Target, a DUF3783 domain-containing protein: MKKQKHIVIYGYNKEDVNKLIIFLENKLDVKLEIISASGKESFKIADILENSESTFFEEKEEKVVMFLDFLDEEIRYLLYNFSEINIPKPLFCVLTEHNIEWNFDKLIMDLKEERKHFEEKRKSESSC

Starting minibinder, 63 residues: QSVEEEILSNRKEGSGLPSEIYQKYAEKILDVKENSSSKKKEIKEIVEEFLDLMDALYDYEDN

Folding the sequences together gives this model.
């Protein structure tokens, strides 16, 4: 029996969303439920989760994948094998007690700042 | 600075997967320090796993 898993997706067109779904369901043997945040940037994540029936997918420069109920090993598998999907790498996050109250715009801003911070640290580590 | 020190000092409350990874690996390091006499080797392995995971999380894009 397949485990049911949920993710929030933002910034991918429908074709790329389908590629991600096929990859995850086949490799992890899960049934994937997609929640689209397209067009809901000013809504709280909690409200987006309550209105999860949208099939609207709009391509944006920044992509986000938020895991709701994935195991650590499932997340690691996707991270290590993401290049096989041939879609742009997103900003990854997990749902928490804190970010569920944020607007999705705030989530995107926070994720971009975290990426920038880590990239700056990686550059400074490579200096001798 | 050492990556170990960075992991232990940068446990941030945040939204992204990096924050969760920092917290998880800090807990692994602290557990080894409490329960192992062979700390250096085990901590090195934890740090290497952390770095591999962070590299997988972000495309490494040079100039």
């Amino acid at each position: 029996m397949k485990k049911q898993k949920h993710i929030v997706i933002y910034g991918y067109n429908k074709e790329d969303v389908n590629k991600l779904i096929i990859f995850l369901e086949n490799k992890l043997d899960v049934k994937l439920e997609i929640i689209s945040a397209s067009g809901k940037e000013s809504f709280k994540i909690a409200d987006i989760l309550e209105n999860s029936e949208s099939t609207f997918f709009e391509e944006k420069e920044e992509k986000v994948v938020m895991f709701l109920d994935f195991l650590d090993e499932e997340i690691r598998y996707l991270l290590y094998n993401f290049s096989e999907i041939n879609i742009p790498k997103p900003l990854f996050c997990v749902l928490t007690e804190h970010n569920i109250e944020w607007n999705f715009d705030k989530l995107i801003m926070d994720l971009k700042e975290e990426r920038k911070h880590f990239e700056e640290k990686r550059k400074s580590e490579s200096s001798c | 600075q050492s990556v170990e020190e960075e992991i232990l000092s940068n446990r941030k409350e945040g939204s992204g997967l990096p924050s969760e990874i920092y917290q998880k690996y800090a807990e692994k390091i602290l557990d080894v320090k409490e329960n192992s006499s062979s700390k250096k080797k085990e901590i090195k392995e934890i740090v290497e796993e952390f770095l591999d995971l962070m590299d997988a999380l972000y495309d490494y894009e040079d100039n």

The target site combines hydrophobic residues (Leu79, Phe82, Leu91, Phe92, Val94, Phe118) with Tyr80 and charged residues such as Asp72, Lys89, Glu114 and Lys121. All structures and outcomes here are predicted, and none is measured. Each design mutates the best binder so far, called the template.

## Design 1

Suppose L17P+L53H+D55S were present. Would the starting binder become poorer?

Result: Yes, it is predicted to be poorer. Neither version docks convincingly, so contacts cannot explain why. Proline may disturb the binder's second helix.

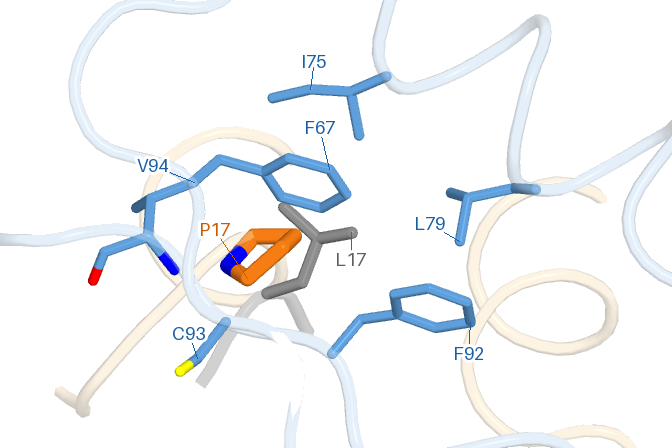
L17P near target Ile75, Leu79 and Phe92, with the old side chain gray, the new one orange and target residues blue. Here and below, any dashes link polar atoms that lie close in one sampled model; only those that persist from model to model count as bonds in the text.

## Design 2

How does P18K+E42D+D52S+Y60A affect the thermodynamic favourability of binding?

Result: Predicted favourability rises greatly, and this becomes the template. A defined pose emerges: Ala60 nestles against target Leu79, Phe82 and Phe92, Lys18 meets target Phe118, and Ser52 hydrogen-bonds to target Tyr80. Asp42 makes no lasting contact. Alanine plausibly fits where tyrosine cannot, though no mutation is tested alone.

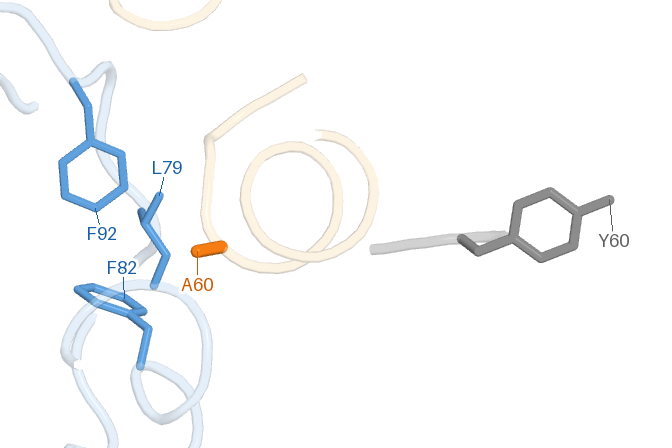
Y60A near target Leu79, Phe82 and Phe92, with the old binder laid onto the new pose.

## Design 3

I need a binder at least as good as the template. Does E20Q+Q23K+K40E clear that bar?

Result: Yes, it is predicted to surpass it, and becomes the template. Gln20 rests against target Val94 as glutamate did, while binder positions 23 and 40 still lack stable contacts. A neutral amide may suit valine better, but the contacts leave the gain unexplained.

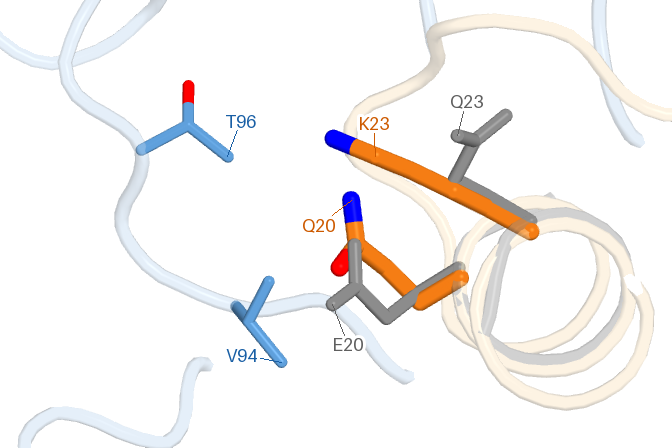
E20Q+Q23K with target Val94 and Thr96.

## Design 4

How does E6K+E13Q+L53M compare with the template?

Result: It probably underperforms. Lys6 gives up the salt bridge to target Lys121, Gln13 grazes target His98, and Met53 reaches target Asp72 as well as Arg76. Binder Asp55 replaces Ser52 in hydrogen-bonding to target Tyr80. The charge reversal may contribute to the decline.

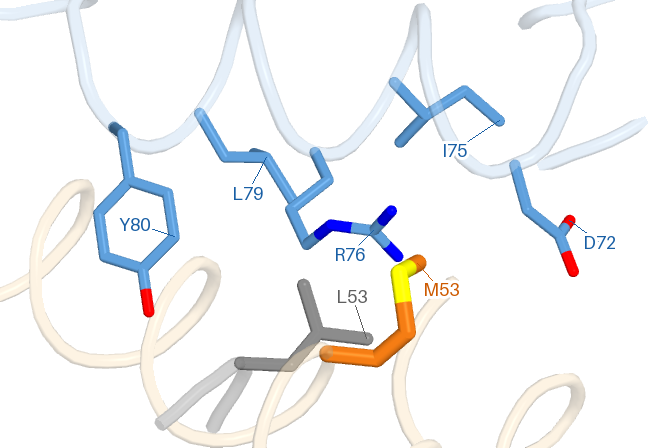
L53M near target Asp72 and Arg76.

## Design 5

Suppose Y22R+K24H+D59L+D62V were present. Would the binder become poorer?

Result: Yes, much poorer in the prediction. Arg22 trades aromatic contact with target Phe118 for a position near the like-charged target Lys121. His24 reduces the salt bridge with target Asp72 to a hydrogen bond, and Val62 loses the bridge to target Arg115. Leu59 keeps its backbone bond to target Lys89. Lost packing and poorer charge pairing may combine.

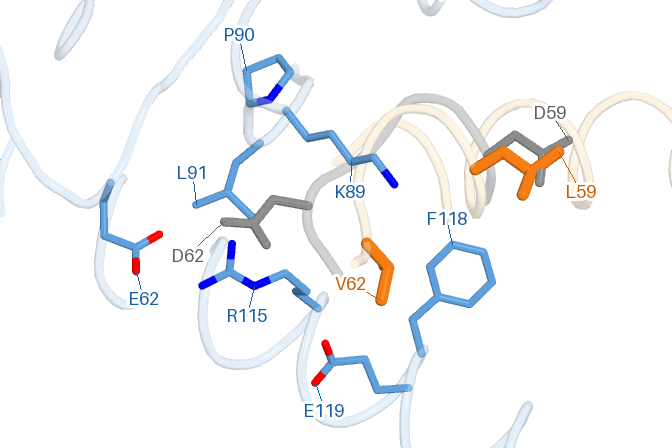
D62V+D59L near target Lys89, Pro90 and Arg115.

## Design 6

What does E6T+A26G+D59I+D62N do to the favourability of binding?

Result: It is predicted to be about unchanged, and the template stays. Thr6 and Asn62 lose salt bridges to target Lys121 and Arg115, Ile59 moves from target Lys89 to Tyr80, and Gly26 makes no stable contact. The lost interactions may be dispensable, or offset by new hydrogen bonds from binder Asn10 and Tyr25 to target Lys121 and Asp72.

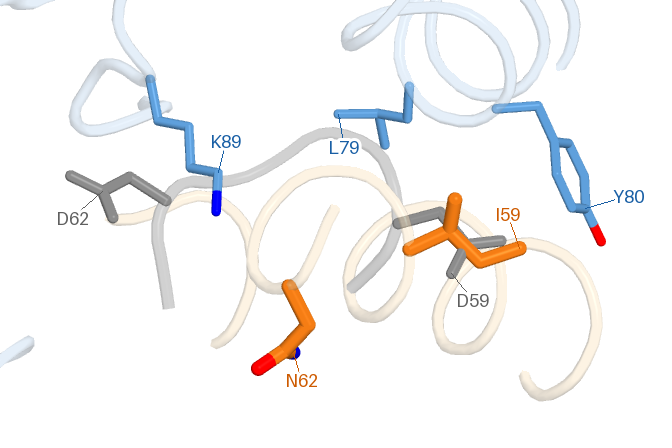
D62N+D59I near target Tyr80 and Lys89, with the old binder laid onto the new pose.

## Design 7

Is G16Y+L17W+D59Y+D62Q at least as good as the template?

Result: No, it is predicted to fall far short, with no reliable placement. In the template, Gly16 bonds through its backbone to target Glu114, and Leu17 fits against target Leu79 and Phe92. Two large rings may crowd this segment, although the mutations at 59 and 62 could contribute.

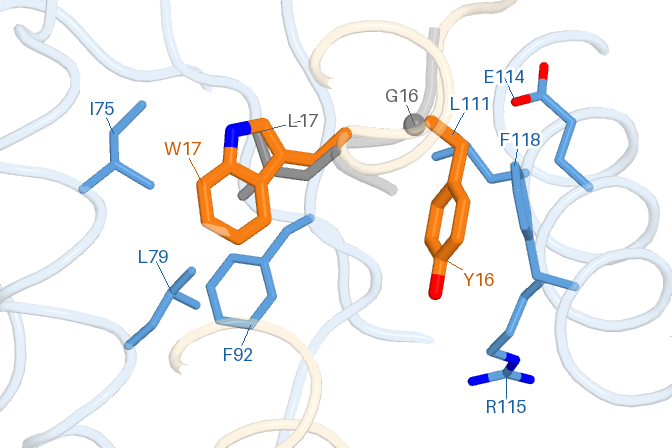
L17W+G16Y near target Leu79, Phe92 and Glu114.

## Design 8

How does N10D+K12L+D59E+E61D fare against the template?

Result: It probably underperforms by a wide margin. Asp61 loses glutamate's contacts with target Leu91 and Phe92, Glu59 releases target Lys89, and binder Ala60 leaves its hydrophobic patch. Asp10 gains a salt bridge to target Lys121 and Leu12 meets target His117 and Phe118, without compensating. Aspartate at 61 may be too short to reach the target backbone.

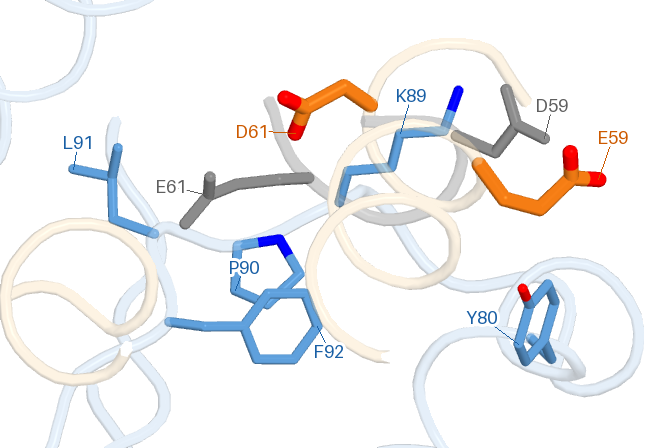
E61D+D59E near target Lys89, Leu91 and Phe92.

## Design 9

Suppose the binder carried E13R+S52N+A60K. Would it be poorer?

Result: Yes, it is expected to be far poorer, and its pose becomes uncertain. Lys60 would put a long, charged chain among target Leu79, Phe82 and Phe92, a likely mismatch. Asn52 may also upset the hydrogen bond to target Tyr80, whereas binder Glu13 has no stable contact to lose.

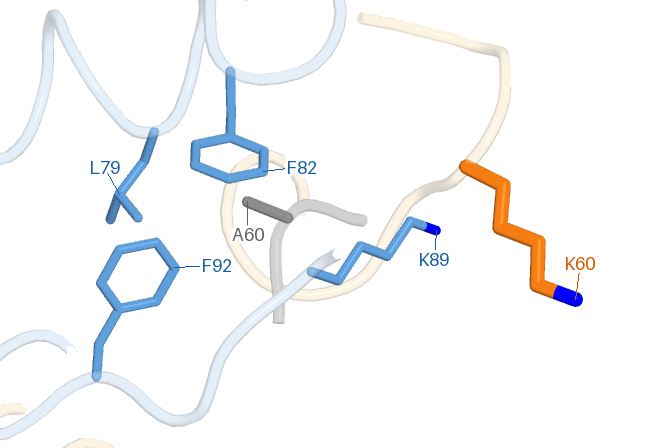
A60K near target Leu79, Phe82 and Phe92, with the variant laid onto the template's pose.

## Design 10

How is the favourability of binding affected by K12D+E13V+G16I+L17I?

Result: Computed favourability drops sharply, and no dependable pose remains. Binder positions 12 and 13 contribute little contact in the template, but Gly16 and Leu17 bond through their backbones to target Glu114 and Phe92. Isoleucine branches close to the backbone and may distort that geometry.

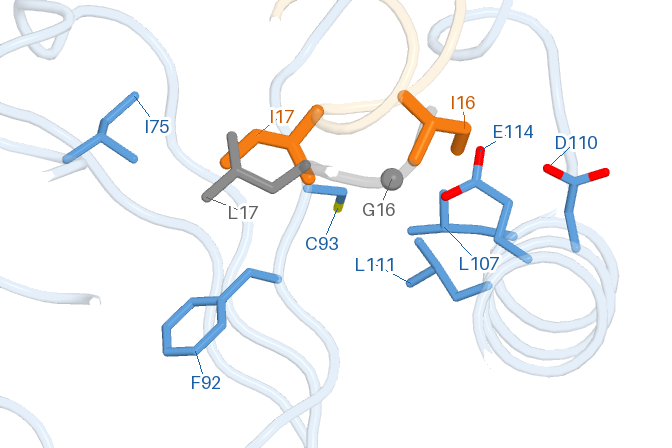
L17I+G16I near target Phe92, Leu111 and Glu114.

## Design 11

With the template as the bar, does E6I+Y58L+D62S clear it?

Result: Yes, it is predicted to roughly match the template, which is retained. Ile6 loses the salt bridge to target Lys121, and Leu58 loses contact with target Arg122. Ser62 preserves the backbone bond to target Pro90 and hydrogen-bonds to target Arg115. Extra packing by binder Lys12 and Leu17 may balance the losses.

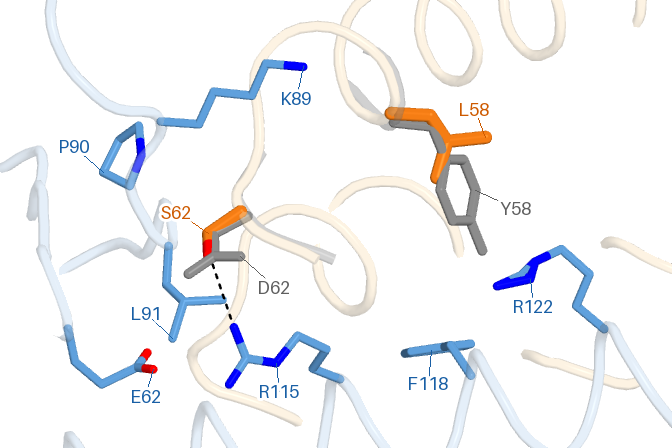
D62S+Y58L near target Pro90, Arg115 and Arg122.

## Design 12

How does E6H+K18Q+S52Q perform relative to the template?

Result: It probably underperforms. His6 exchanges the salt bridge to target Lys121 for a hydrogen bond to target Glu125. Gln18 still meets target Phe118, while Gln52 leans on target Tyr80 without serine's hydrogen bond. Binder Asp62 also detaches from target Pro90. No single cause stands out.

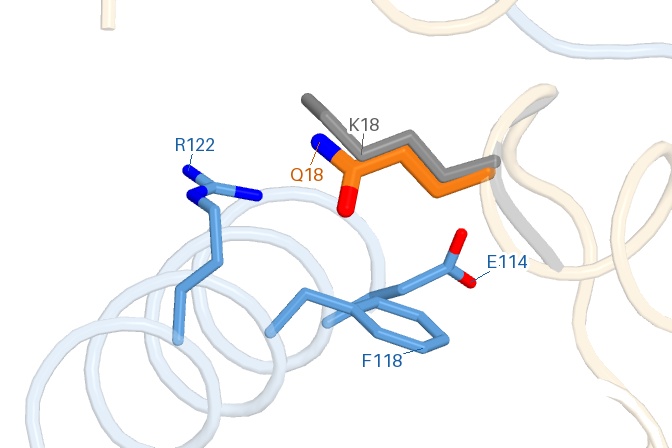
K18Q near target Glu114, Phe118 and Arg122.

## Design 13

Suppose E6D+Q20L+L53M+D59K were introduced. Would binding suffer?

Result: Yes, severely in the prediction. Asp6 and Leu20 keep their partners, and Met53 adds target Asp72. Lys59 shifts from target Lys89 to Tyr80, which loses its bond with binder Ser52. Binder Glu61 loses target Leu91 and its bond to target Phe92. Repulsion between the lysines may displace the binder's tail.

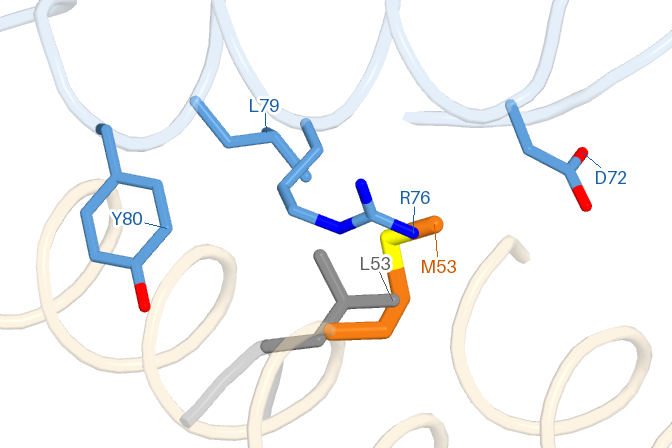
L53M with target Asp72, Arg76 and Tyr80.

## Design 14

How does the favourability of binding respond to Q20E+S52D+A60Y?

Result: Modelled favourability falls steeply. All three mutations restore starting residues. Glu20 leaves target Val94, and Asp52 only brushes target Tyr80. Tyr60 abandons the hydrophobic patch for target Lys89, Pro90 and Arg115, while binder Glu61 loses target Leu91 and Phe92. The ring appears too large for alanine's place.

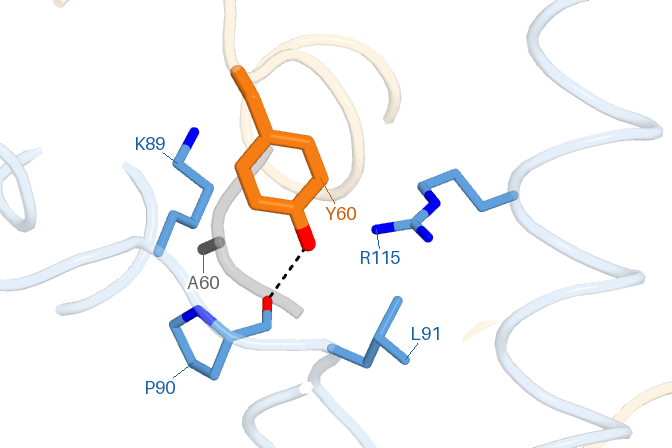
A60Y near target Lys89, Pro90 and Arg115, with the old binder laid onto the new pose.

## Design 15

Does E6G+S19T+Y22G+A60I meet the template's standard?

Result: No, it is predicted to fall well short and has no settled pose. The glycines remove side chains that engage target Lys121 and Phe118. Thr19 may disturb serine's bonds to target Glu114, and Ile60 may overfill the hydrophobic patch. These effects cannot be separated.

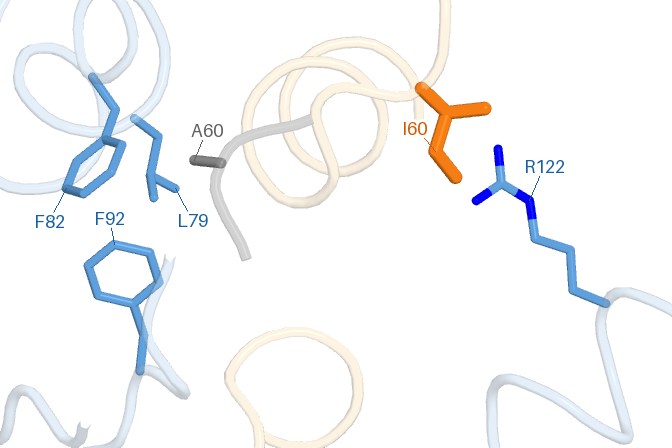
A60I near target Leu79, Phe82 and Phe92, with the variant laid onto the template's pose.

## Design 16

How does K18A+Y58P+A60I rate beside the template?

Result: It probably underperforms badly. Ala18 retains target Phe118, but Ile60 moves out to target Arg122, and Pro58 shifts from there to target Lys89 and Phe92. Binder Glu61 loses its bond to the target backbone. Proline may bend the third helix, and isoleucine, though hydrophobic, may be too bulky.

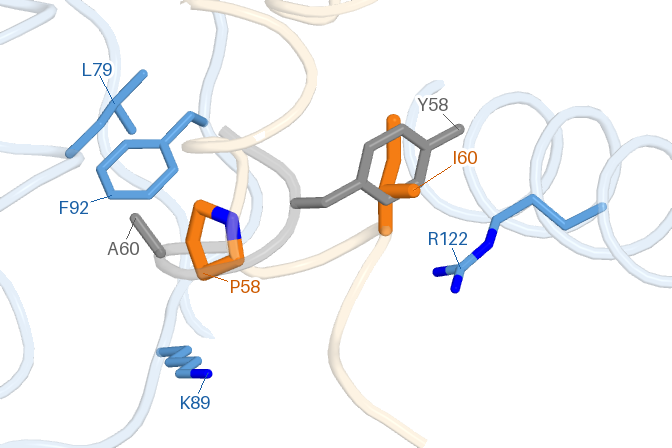
A60I+Y58P near target Lys89, Phe92 and Arg122, with the old binder laid onto the new pose.

## Design 17

Suppose S15T+S52I+E61I were present. Would this be a poorer binder?

Result: Yes, it is predicted to be much poorer. Thr15 gains packing with target Trp102, Leu107 and Leu111 but loses the backbone bond to target Val94. Ile52 turns to target Arg76, and Ile61 to target Lys89. Neither side chain can reproduce the hydrogen bonds to target Tyr80 and Phe92, suggesting that added hydrophobic surface is a poor substitute.

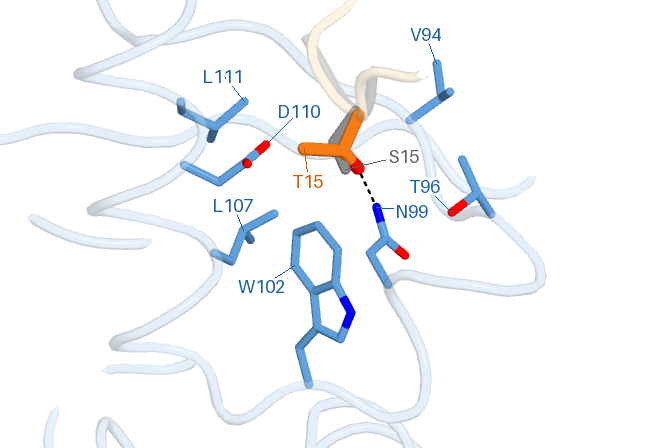
S15T near target Val94, Asn99 and Trp102.

## Design 18

What happens to the favourability of binding with K24Q+A56L+L57F+N63S?

Result: It is predicted to drop greatly, leaving no trustworthy pose. In the template, Ala56 lies against target Leu79 and Tyr80, and Leu57 against target Leu79, so larger residues may push the helix away. Gln24 also removes the charge paired with target Asp72. Binder Asn63 has only glancing contacts to lose.

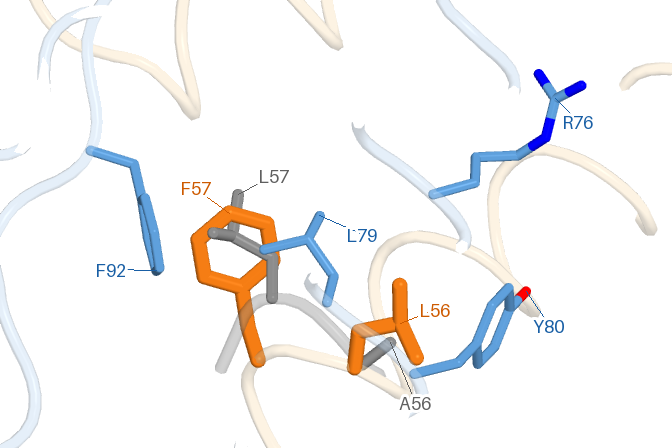
A56L+L57F near target Leu79 and Tyr80, with the variant laid onto the template's pose.

## What does this target want from a binder?

The best binder is design 3, which carries P18K+E42D+D52S+Y60A and E20Q+Q23K+K40E and is predicted to bind far better than the start.

Its sequence: QSVEEEILSNRKEGSGLKSQIYKKYAEKILDVKENSSSKEKDIKEIVEEFLSLMDALYDAEDN

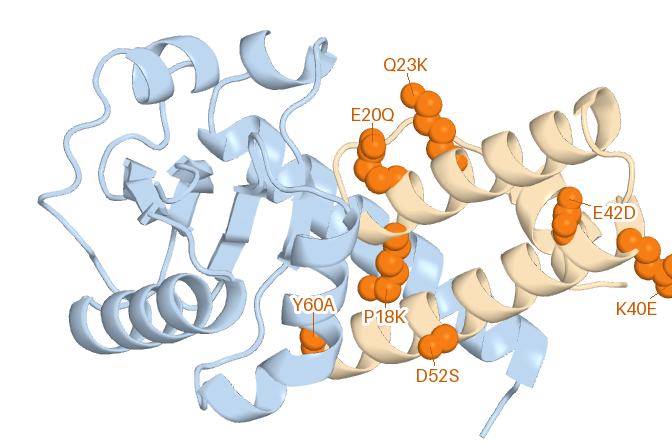
The final complex, with the target pale blue, the binder pale orange and side chains that differ from the start as orange spheres.

The predictions favour two anchoring regions, although grouped mutations make each residue's role an inference. In the first, binder Ser15 and Leu17 pair backbones with target Val94 and Phe92, while small Gly16 and Ser19 bond to target Glu114. Nearby, binder Lys18 and aromatic Tyr22 cover target Phe118, and positive Lys24 pairs with target Asp72.

In the second, small Ala56 and Ala60 join Leu57 around target Leu79. Binder Glu61 supplies a long polar side chain that reaches the backbone of target Phe92, and compact Ser52 suits target Tyr80.

Binder positions 6, 58, 59 and 62 tolerate some substitutions. The predictions disfavour designs that add bulk at 16, 17, 56, 57 or 60, put charge at 60, remove the ring at 22, replace Glu61 with a shorter or nonpolar residue, or introduce proline into a helix.